Scientist: What is the target, and where does the binder sit?

Colleague: It is a bacterial 2-phospho-L-lactate guanylyltransferase. The site spans a helix, a strand and an adjoining loop, with nonpolar side chains flanked by charged ones. The structures and outcomes we discuss are computed predictions, plausible but unverified by measurement.

Scientist: Here is the target: MILIPVKNSATAKQRLAGALDQPSRTRLAQAMLHDVLAALHVWKSRPQVALVTGDPYAAELAQHYHFEVIPDPENPGETGAIEMATRVSLELGAASTLVIPADIPLVEAWELEEIMKHAPVEGSVLVPAADGRGTNAAFRRPANLFPLRFGNDSFQPHHRAAQATGKPCVVLNLPGIAVDVDNPADLQQLISLPGETRAQRLAREYARVGTGHGGTGAPPVQPRNGAV

And here is the starting binder, an 82-residue minibinder: SDEEREELKKKYKRQKKKFMKLMEEMGDSDDEEPQKIKEKMEKRFGPMDGGELDPEDLQIMIILLMMYMNKLKQKQKALQEQ

Computed backbone of the complex, before any changes:
């Protein structure tokens, strides 16, 4: 079972408030969710996917992609939502969980396949954020092998918890998954990286608004006949 | 708390009634997934009316009922659009 906790988009990305107003942060959070779900959608051999959310936009988008929704009616924060969703997954008979955030807009299907390829028969796979401090993917088999506690500097506590189980823990560095967007520095990184995700297009549009220029600062349009 | 438990019991009973009604409406379908979840819940938790279930177990059962009802509604909608 792939679990994606999705917070209410109306109050999303508070650490971006110095760079973007709330409507722009909401649109960016929704664009990133689209990018994550699109990457999962093209993965033909994917496990079952469930969004863990009380957000109506996220629930409707999950239906569009034919993914499940695990309702989060009490909104206990991300750790509480994942704990609940882990129990729901076990009741549904899931042998494993993969938890990924909704703010990794550069994730690709091949990276998710790499996680599954390296998954121990009993154990875990952890993918750190680009700064080595956060956790941007956590695979567990069995589904509740150790508790997950997302937040600042979560990688080392997760790694220690995984090691304390006495089961194998594989650490993978995956370039798309490593890029989460939470603060203005992350937004600048997203703008500068190659690709044309919904989140990248939107972030580049926001970066250009203050210049007001249509002719000199615009990057060249990539030709379609080079379709690479 | 006893108050939280009673509220969750009422919510669970209401959701269970809605689920059973939806199953009856889908009864001419060959989809066995609803029945498998019901059987699993009955086996794991004994009386489905929330006898000795603590608030956390009641909440999980409510969430499972909500998820399964949404799945049945989506299948019902898809069949009507064929």
């Amino acid at each position: 079972m792939i679990l994606i906790p999705v917070k209410n988009s109306a109050t999303a990305k508070q650490r971006l408030a110095g760079a973007l107003d709330q409507p722009s942060r909401t649109r960016l959070a929704q664009a990133m969710l689209h990018d994550v779900l699109a990457a999962l959608h093209v993965w033909k051999s994917r496990p079952q996917v469930a969004l863990v959310t009380g957000d109506p936009y996220a629930a409707e988008l999950a239906q569009h992609y034919h993914f499940e929704v695990i309702p989060d009616p009490e909104n206990p924060g991300e750790t509480g939502a994942i704990e609940m969703a882990t129990r729901v997954s076990l009741e549904l008979g899931a042998a494993s969980t993969l938890v990924i955030p909704a703010d990794i807009p550069l994730v690709e299907a091949w990276e998710l396949e790499e996680i599954m390829k390296h998954a121990p028969v009993e154990g875990s796979v952890l993918v750190p954020a680009a700064d080595g401090r956060g956790t941007n993917a956590a695979f567990r088999r069995p589904a509740n092998l150790f508790p997950l506690r997302f937040g600042n500097d979560s990688f080392q506590p997760h790694h220690r918890a995984a090691q304390a189980t006495g089961k194998p823990c594989v650490v993978l560095n995956l370039p798309g998954i490593a890029v989460d967007v939470d603060n203005p520095a992350d937004l600048q990184q997203l703008i500068s990286l190659p690709g044309e995700t919904r989140a990248q297009r939107l972030a580049r549009e926001y970066a250009r608004v203050g210049t007001g220029h249509g002719g000199t600062g615009a990057p060249p349009v990539q030709p379609r006949n080079g379709a690479v | 708390s006893d108050e939280e438990r009673e509220e969750l019991k009422k919510k669970y009973k209401r959701q269970k009634k809605k689920f059973m009604k939806l199953m009856e409406e889908m009864g001419d379908s060959d989809d066995e997934e609803p029945q498998k979840i019901k059987e699993k819940m009955e086996k794991r938790f004994g009386p489905m009316d929330g006898g000795e279930l603590d608030p956390e177990d009641l909440q999980i059962m409510i969430i499972l009922l909500m998820m399964y009802m949404n799945k049945l509604k989506q299948k019902q909608k898809a069949l009507q659009e064929q």

How do they meet?

Colleague: The binder's third helix lies against Met84, Arg87, Val88, Glu91 and Leu92 of the target helix and Val69, Ile70 and Pro71 of the strand. Its second helix also reaches target Glu91. Each candidate is compared with the parent sequence, the best design up to that point.

Scientist: Is the p.Asp49Glu candidate worse at binding the target than the parent sequence?

Colleague: No, it is predicted to be equivalent, so the parent stays. The edit lengthens an acidic side chain in a binder loop, and neither version makes steady contact with the target.

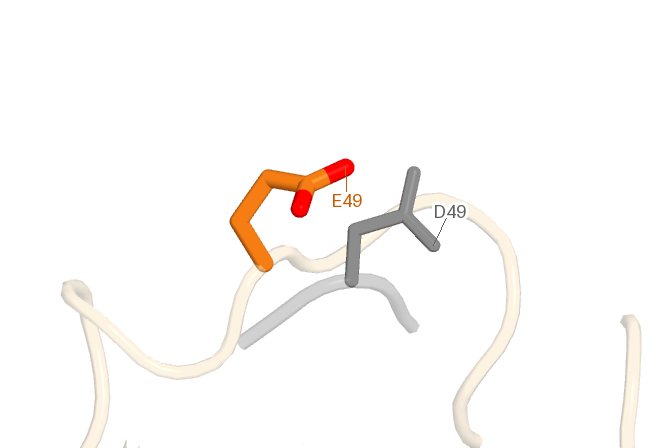
The p.Asp49Glu edit, with the old side chain gray and the new one orange; target residues, blue in these close-ups, are too distant to appear. In every panel, a dashed line is a polar contact in that particular model; the description keeps to bonds found in a majority of the models.

Scientist: Does p.Glu32Pro compromise recognition of the target?

Colleague: No, predicted recognition improves, and this becomes the parent sequence. Neither residue at this second-helix position holds the target, and binder Met67 even loses contact with target Val88, so the contacts don't explain the gain. Proline may help by restricting the local backbone.

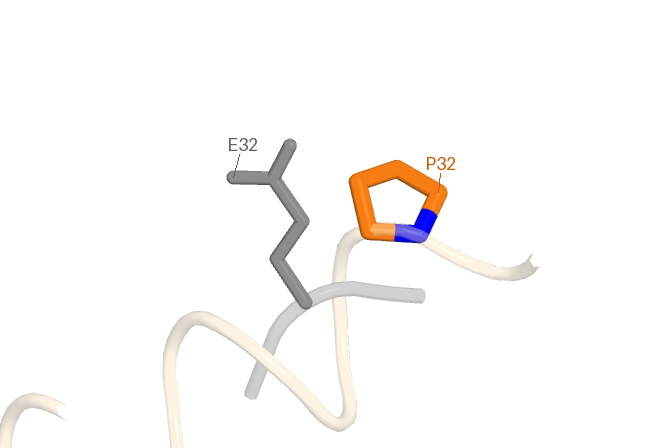
The p.Glu32Pro edit, with the old binder overlaid on the new pose and no target residue near enough to draw.

Scientist: Does p.Ile60Ala improve binding?

Colleague: No, predicted binding is far worse. In the binder's third helix, Ile60 rests against target Met84, Arg87 and Val88, whereas alanine reaches only Arg87. Other binder residues pick up contacts, but apparently cannot make up for the missing nonpolar bulk.

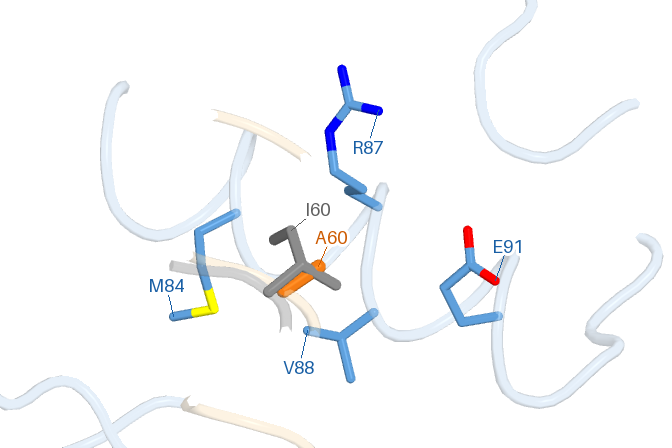
The p.Ile60Ala edit beside target Met84, Arg87, Val88 and Glu91.

Scientist: Is p.Phe45Tyr + p.Leu64His + p.Gln74Leu worse at binding than the parent?

Colleague: Yes, it is predicted to be far worse, with no reliable placement on the target. In the parent, binder Phe45 contacts target Glu91, Leu64 contacts Glu91 and Leu92, and Gln74 just grazes target Gln63. A polar histidine may suit the surface around Leu92 poorly, but any of these edits could contribute.

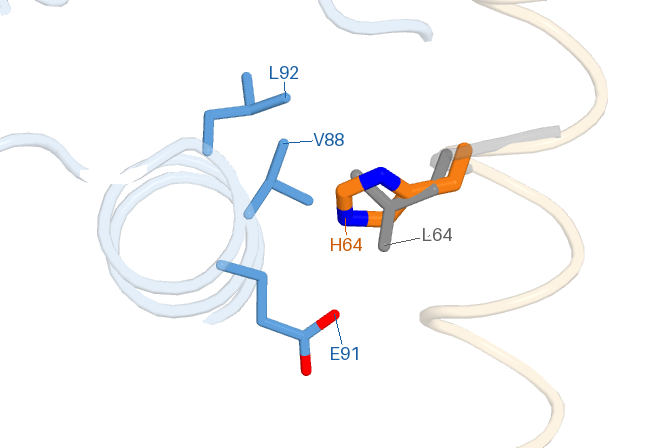
The p.Leu64His edit with target Val88, Glu91 and Leu92.

Scientist: Does p.Arg44Thr + p.Ile63Ala + p.Tyr68Phe compromise recognition?

Colleague: Yes, predicted recognition suffers. Threonine, in the second helix, still touches target Glu91 but cannot form arginine's salt bridge. Binder Ile63 nestles against target Pro71, Pro73, Met84 and Val88, while alanine only skims that area. Binder Phe68 sits more closely on target Leu92, but binder Lys71 loses its salt bridge to target Glu68. The losses probably outweigh the gain, though their shares are unclear.

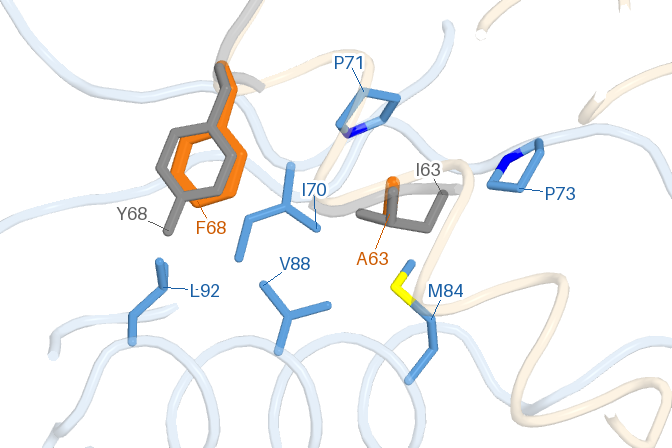
The p.Ile63Ala and p.Tyr68Phe edits with target Ile70, Pro71, Pro73, Met84, Val88 and Leu92.

Scientist: Does p.Asp2Glu + p.Glu56Asp + p.Ile63Val improve binding?

Colleague: Yes, it is predicted to, and all three edits carry forward. Binder position 2 stays off the target, and Asp56 keeps the backbone hydrogen bond to target Arg87. Val63 gives up target Pro71 but retains Pro73, Met84 and Val88, while binder Gln15 gains target Glu74 and Met66 gains Pro73. A smaller branched residue may let the helix settle better, although no edit is isolated.

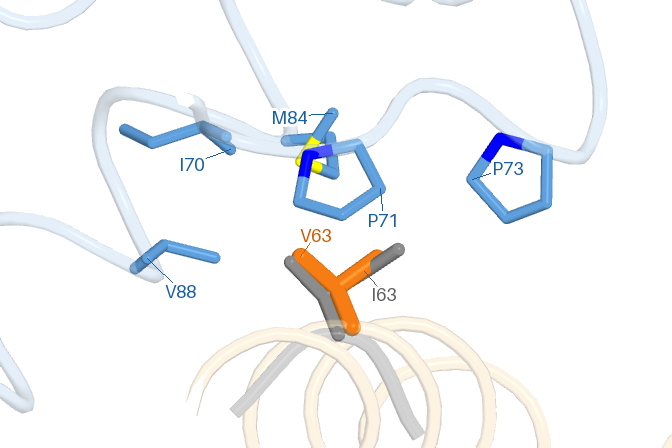
The p.Ile63Val edit with target Ile70, Pro71, Pro73, Met84 and Val88.

Scientist: Is p.Gln15His + p.Leu64Val worse at binding than this parent?

Colleague: Yes, the prediction is worse. Gln15, in the binder's first helix, hydrogen-bonds to Glu74 in the target loop. Histidine loses that hold, and neighboring Arg14 loses its salt bridge to the same glutamate. Binder Val64 keeps target Glu91 but trades Leu92 for Val88, perhaps for lack of reach. Either edit could be responsible.

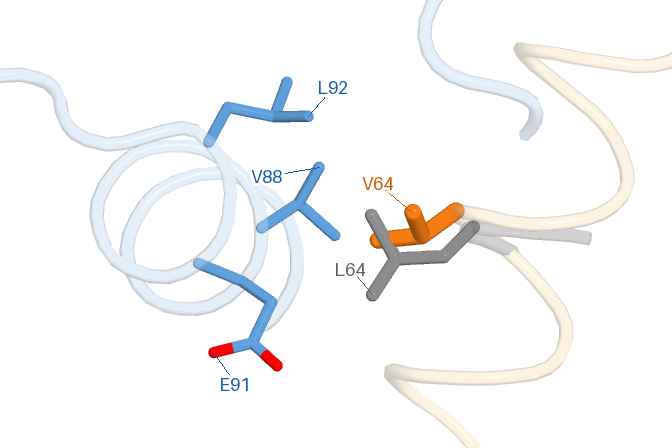
The p.Leu64Val edit with target Val88, Glu91 and Leu92.

Scientist: Does p.Leu22Ala + p.Glu39Lys + p.Ile60Val compromise recognition?

Colleague: Yes, it does in the prediction. Binder Val60 keeps target Arg87 and Val88 but loses Met84, and Lys11 replaces Arg14 as the salt-bridge partner of target Glu74. Binder positions 22 and 39 have no steady target contact, though trimming a leucine or reversing a charge could disturb the binder's own fold. This candidate cannot separate those effects.

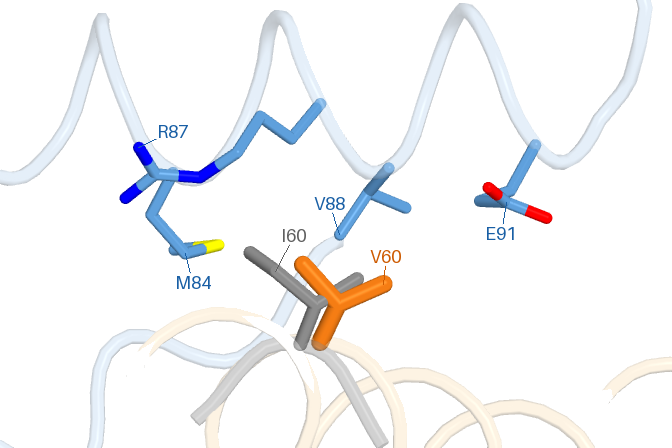
The p.Ile60Val edit with target Met84, Arg87, Val88 and Glu91.

Scientist: Does p.Phe45Leu improve binding?

Colleague: No, it makes predicted binding worse. The phenylalanine ring in the binder's second helix leans on target Glu91, and leucine loses that contact. Binder Arg14 and Gln15 also let go of target Glu74, despite new salt bridges elsewhere, so the ring may help position the helices too.

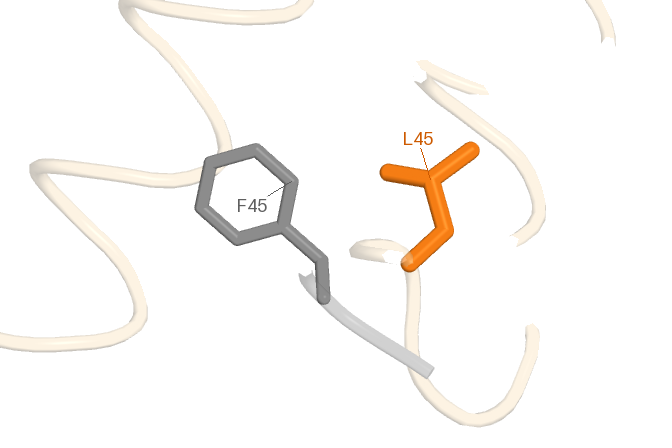
The p.Phe45Leu edit, with the old binder overlaid on the new pose and no target residue within drawing range.

Scientist: Is p.Met67Ala worse at binding than the parent?

Colleague: Yes, far worse by prediction. Met67 extends from the binder's third helix onto Ile70 and Pro71 of the target strand, while alanine merely brushes Val69 and Pro71. With no other contacts changing, a long, flexible, nonpolar side chain seems important for covering that strand.

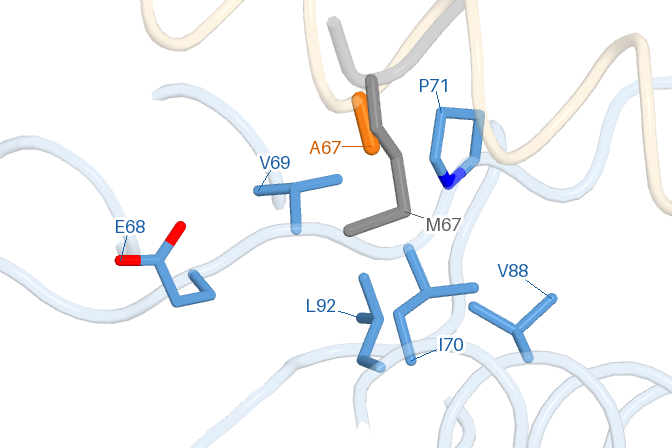
The p.Met67Ala edit with target Glu68, Val69, Ile70, Pro71, Val88 and Leu92.

Scientist: Does p.Asp57Tyr + p.Gln59Leu + p.Leu64His compromise recognition?

Colleague: Yes, predicted recognition is severely compromised, and no dependable binding position emerges. The edits remove the binder aspartate that pairs with target Arg87, the glutamine against Met84, and the leucine against Glu91 and Leu92. Both candidates carrying His64 fare this way, which makes it suspect, but it never appears alone.

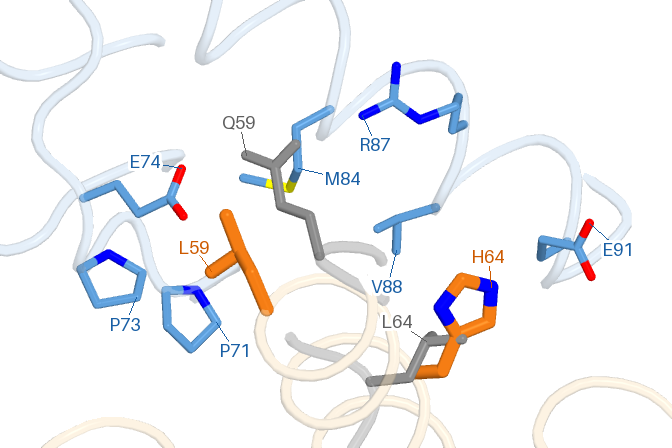
The p.Leu64His and p.Gln59Leu edits with target Pro71, Pro73, Glu74, Met84, Arg87, Val88 and Glu91.

Scientist: Does p.Met26Leu + p.Ile60Val improve binding?

Colleague: Yes, predicted binding improves, and this becomes the parent sequence. Leu26, in the binder's first helix, stays off the target. Val60 again keeps target Arg87 and Val88 without Met84. At target Glu74, binder Gln59 gains contact while Gln15 loses its hydrogen bond. Since Val60 also appears in a poorer candidate, its companion edits seem to matter. Valine can evidently serve here, but the contacts don't show what produces the gain.

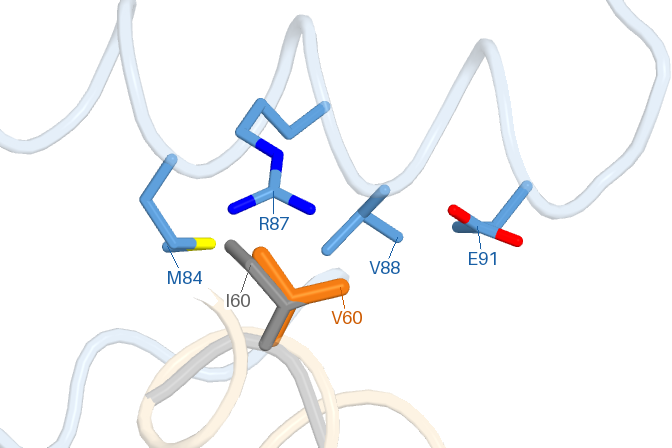
The p.Ile60Val edit against target Met84, Arg87, Val88 and Glu91.

Scientist: Is p.Val63Leu + p.Gln74Asn worse at binding than that parent?

Colleague: Yes, it is expected to be far worse. Binder Leu63 gains target Pro71 but loses Met84, and Gln59 slips off target Glu74. Binder position 74 only grazes target Gln63 either way, so leucine is the likelier cause, though not isolated. Valine and isoleucine both branch next to the backbone and both touch Met84, suggesting that shape matters here.

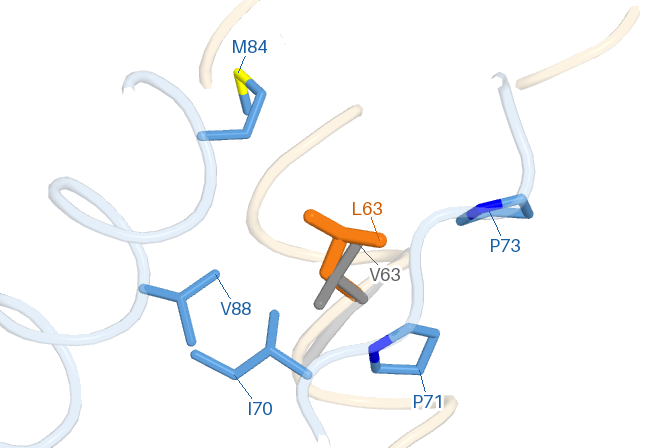
The p.Val63Leu edit with target Ile70, Pro71, Pro73, Met84 and Val88.

Scientist: Does p.Lys40Arg compromise recognition?

Colleague: No, predicted recognition is essentially unaffected, and the parent stays. The edit preserves a positive charge in the binder's second helix, where neither side chain steadily engages the target.

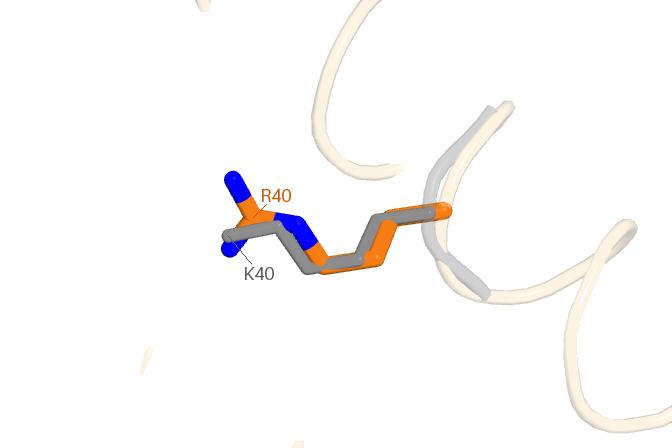
The p.Lys40Arg edit, with no target residue close enough to show.

Scientist: Does p.Arg44Phe improve binding?

Colleague: No, it makes predicted binding far worse. Binder Arg44 both lies against target Glu91 and forms a salt bridge with it. Phenylalanine keeps only the touch, and binder Phe45 loses Glu91 as well. The charge pairing seems to be worth having, even though it puts arginine near the like charge of target Arg87.

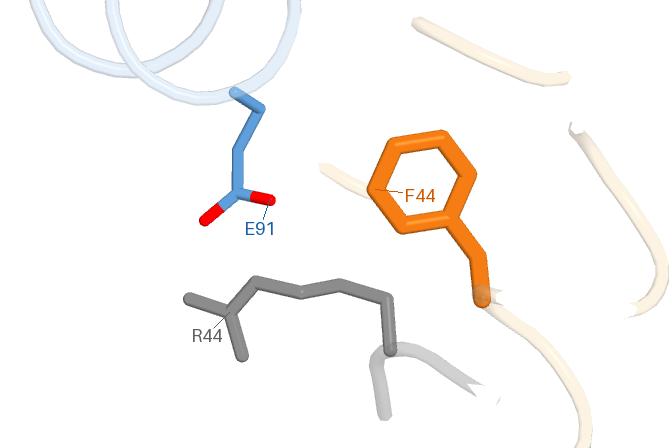
The p.Arg44Phe edit with target Glu91.

Scientist: Is p.Lys11Met + p.Lys40Arg + p.Met41Ile worse at binding than the parent?

Colleague: Yes, it is modelled as worse. Binder Met11 gains contact with target Pro73, while positions 40 and 41 stay off the target. However, binder Arg14 and Asp57 lose their salt bridges to target Glu74 and Arg87, although Asp56 forms one with Arg87. Since p.Lys40Arg alone is neutral, the other edits are likelier causes.

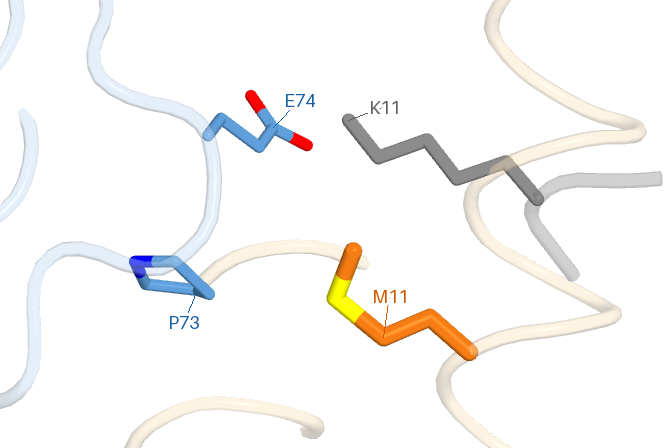
The p.Lys11Met edit with target Pro73 and Glu74, the old binder overlaid on the new pose.

Scientist: Does p.Tyr12Ser + p.Lys40Arg + p.Arg44Phe compromise recognition?

Colleague: Yes, predicted recognition is much poorer. Binder position 12 has no steady target contact before or after. Arg40 now forms a salt bridge with target Glu91, but binder Phe44 and Phe45 both lie clear of it. As p.Arg44Phe alone is also far worse, supplying the charge from one helical turn away appears insufficient, at least alongside Ser12.

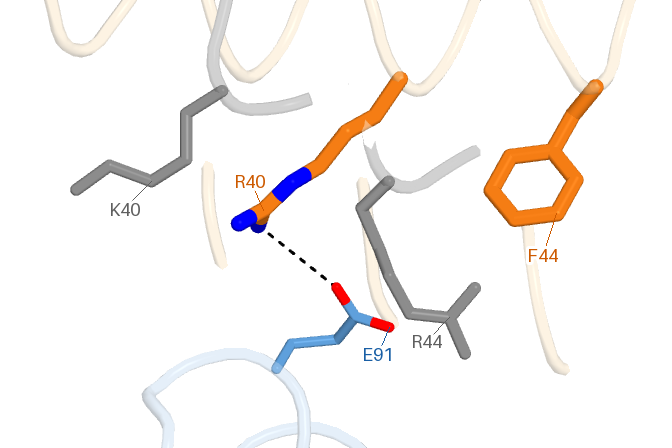
The p.Arg44Phe and p.Lys40Arg edits with target Glu91, the old binder overlaid on the new pose.

Scientist: Which design comes out best overall?

Colleague: The one carrying p.Asp2Glu + p.Met26Leu + p.Glu32Pro + p.Glu56Asp + p.Ile60Val + p.Ile63Val. It is predicted to bind far better than the start, with a confidently modelled interface.

Its sequence is: SEEEREELKKKYKRQKKKFMKLMEELGDSDDPEPQKIKEKMEKRFGPMDGGELDPDDLQVMIVLLMMYMNKLKQKQKALQEQ

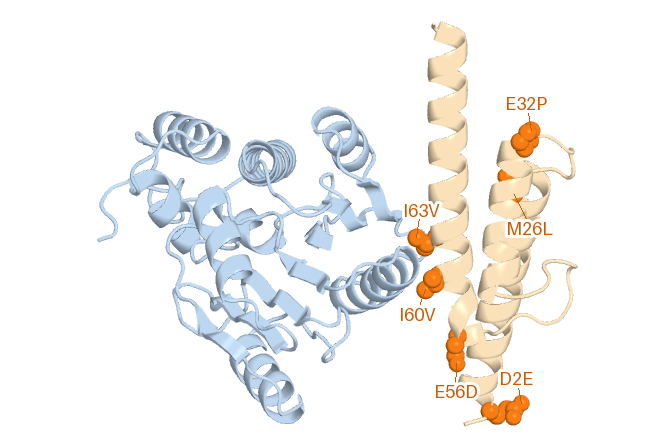
The whole final complex, with the target pale blue, the binder pale orange and side chains that differ from the start as orange spheres.

Scientist: So what does this target want from a binder?

Colleague: The predictions favor a nonpolar face on the binder's third helix. That means valine or isoleucine at 60 and 63 over target Val88 and its neighbors, leucine at 64 against Glu91 and Leu92, and long methionines at 66 and 67 over the strand and Pro73.

Around that face, they favor complementary charges: binder Arg44 for target Glu91, with Phe45 beside it, binder Asp56 and Asp57 near target Arg87, and binder Arg14 for target Glu74.

They disfavor alanine at binder positions 60 and 67, phenylalanine at 44 and leucine at 45. Alanine or leucine at 63 and histidine or valine at 64 also look best avoided, though that evidence comes only from combined edits.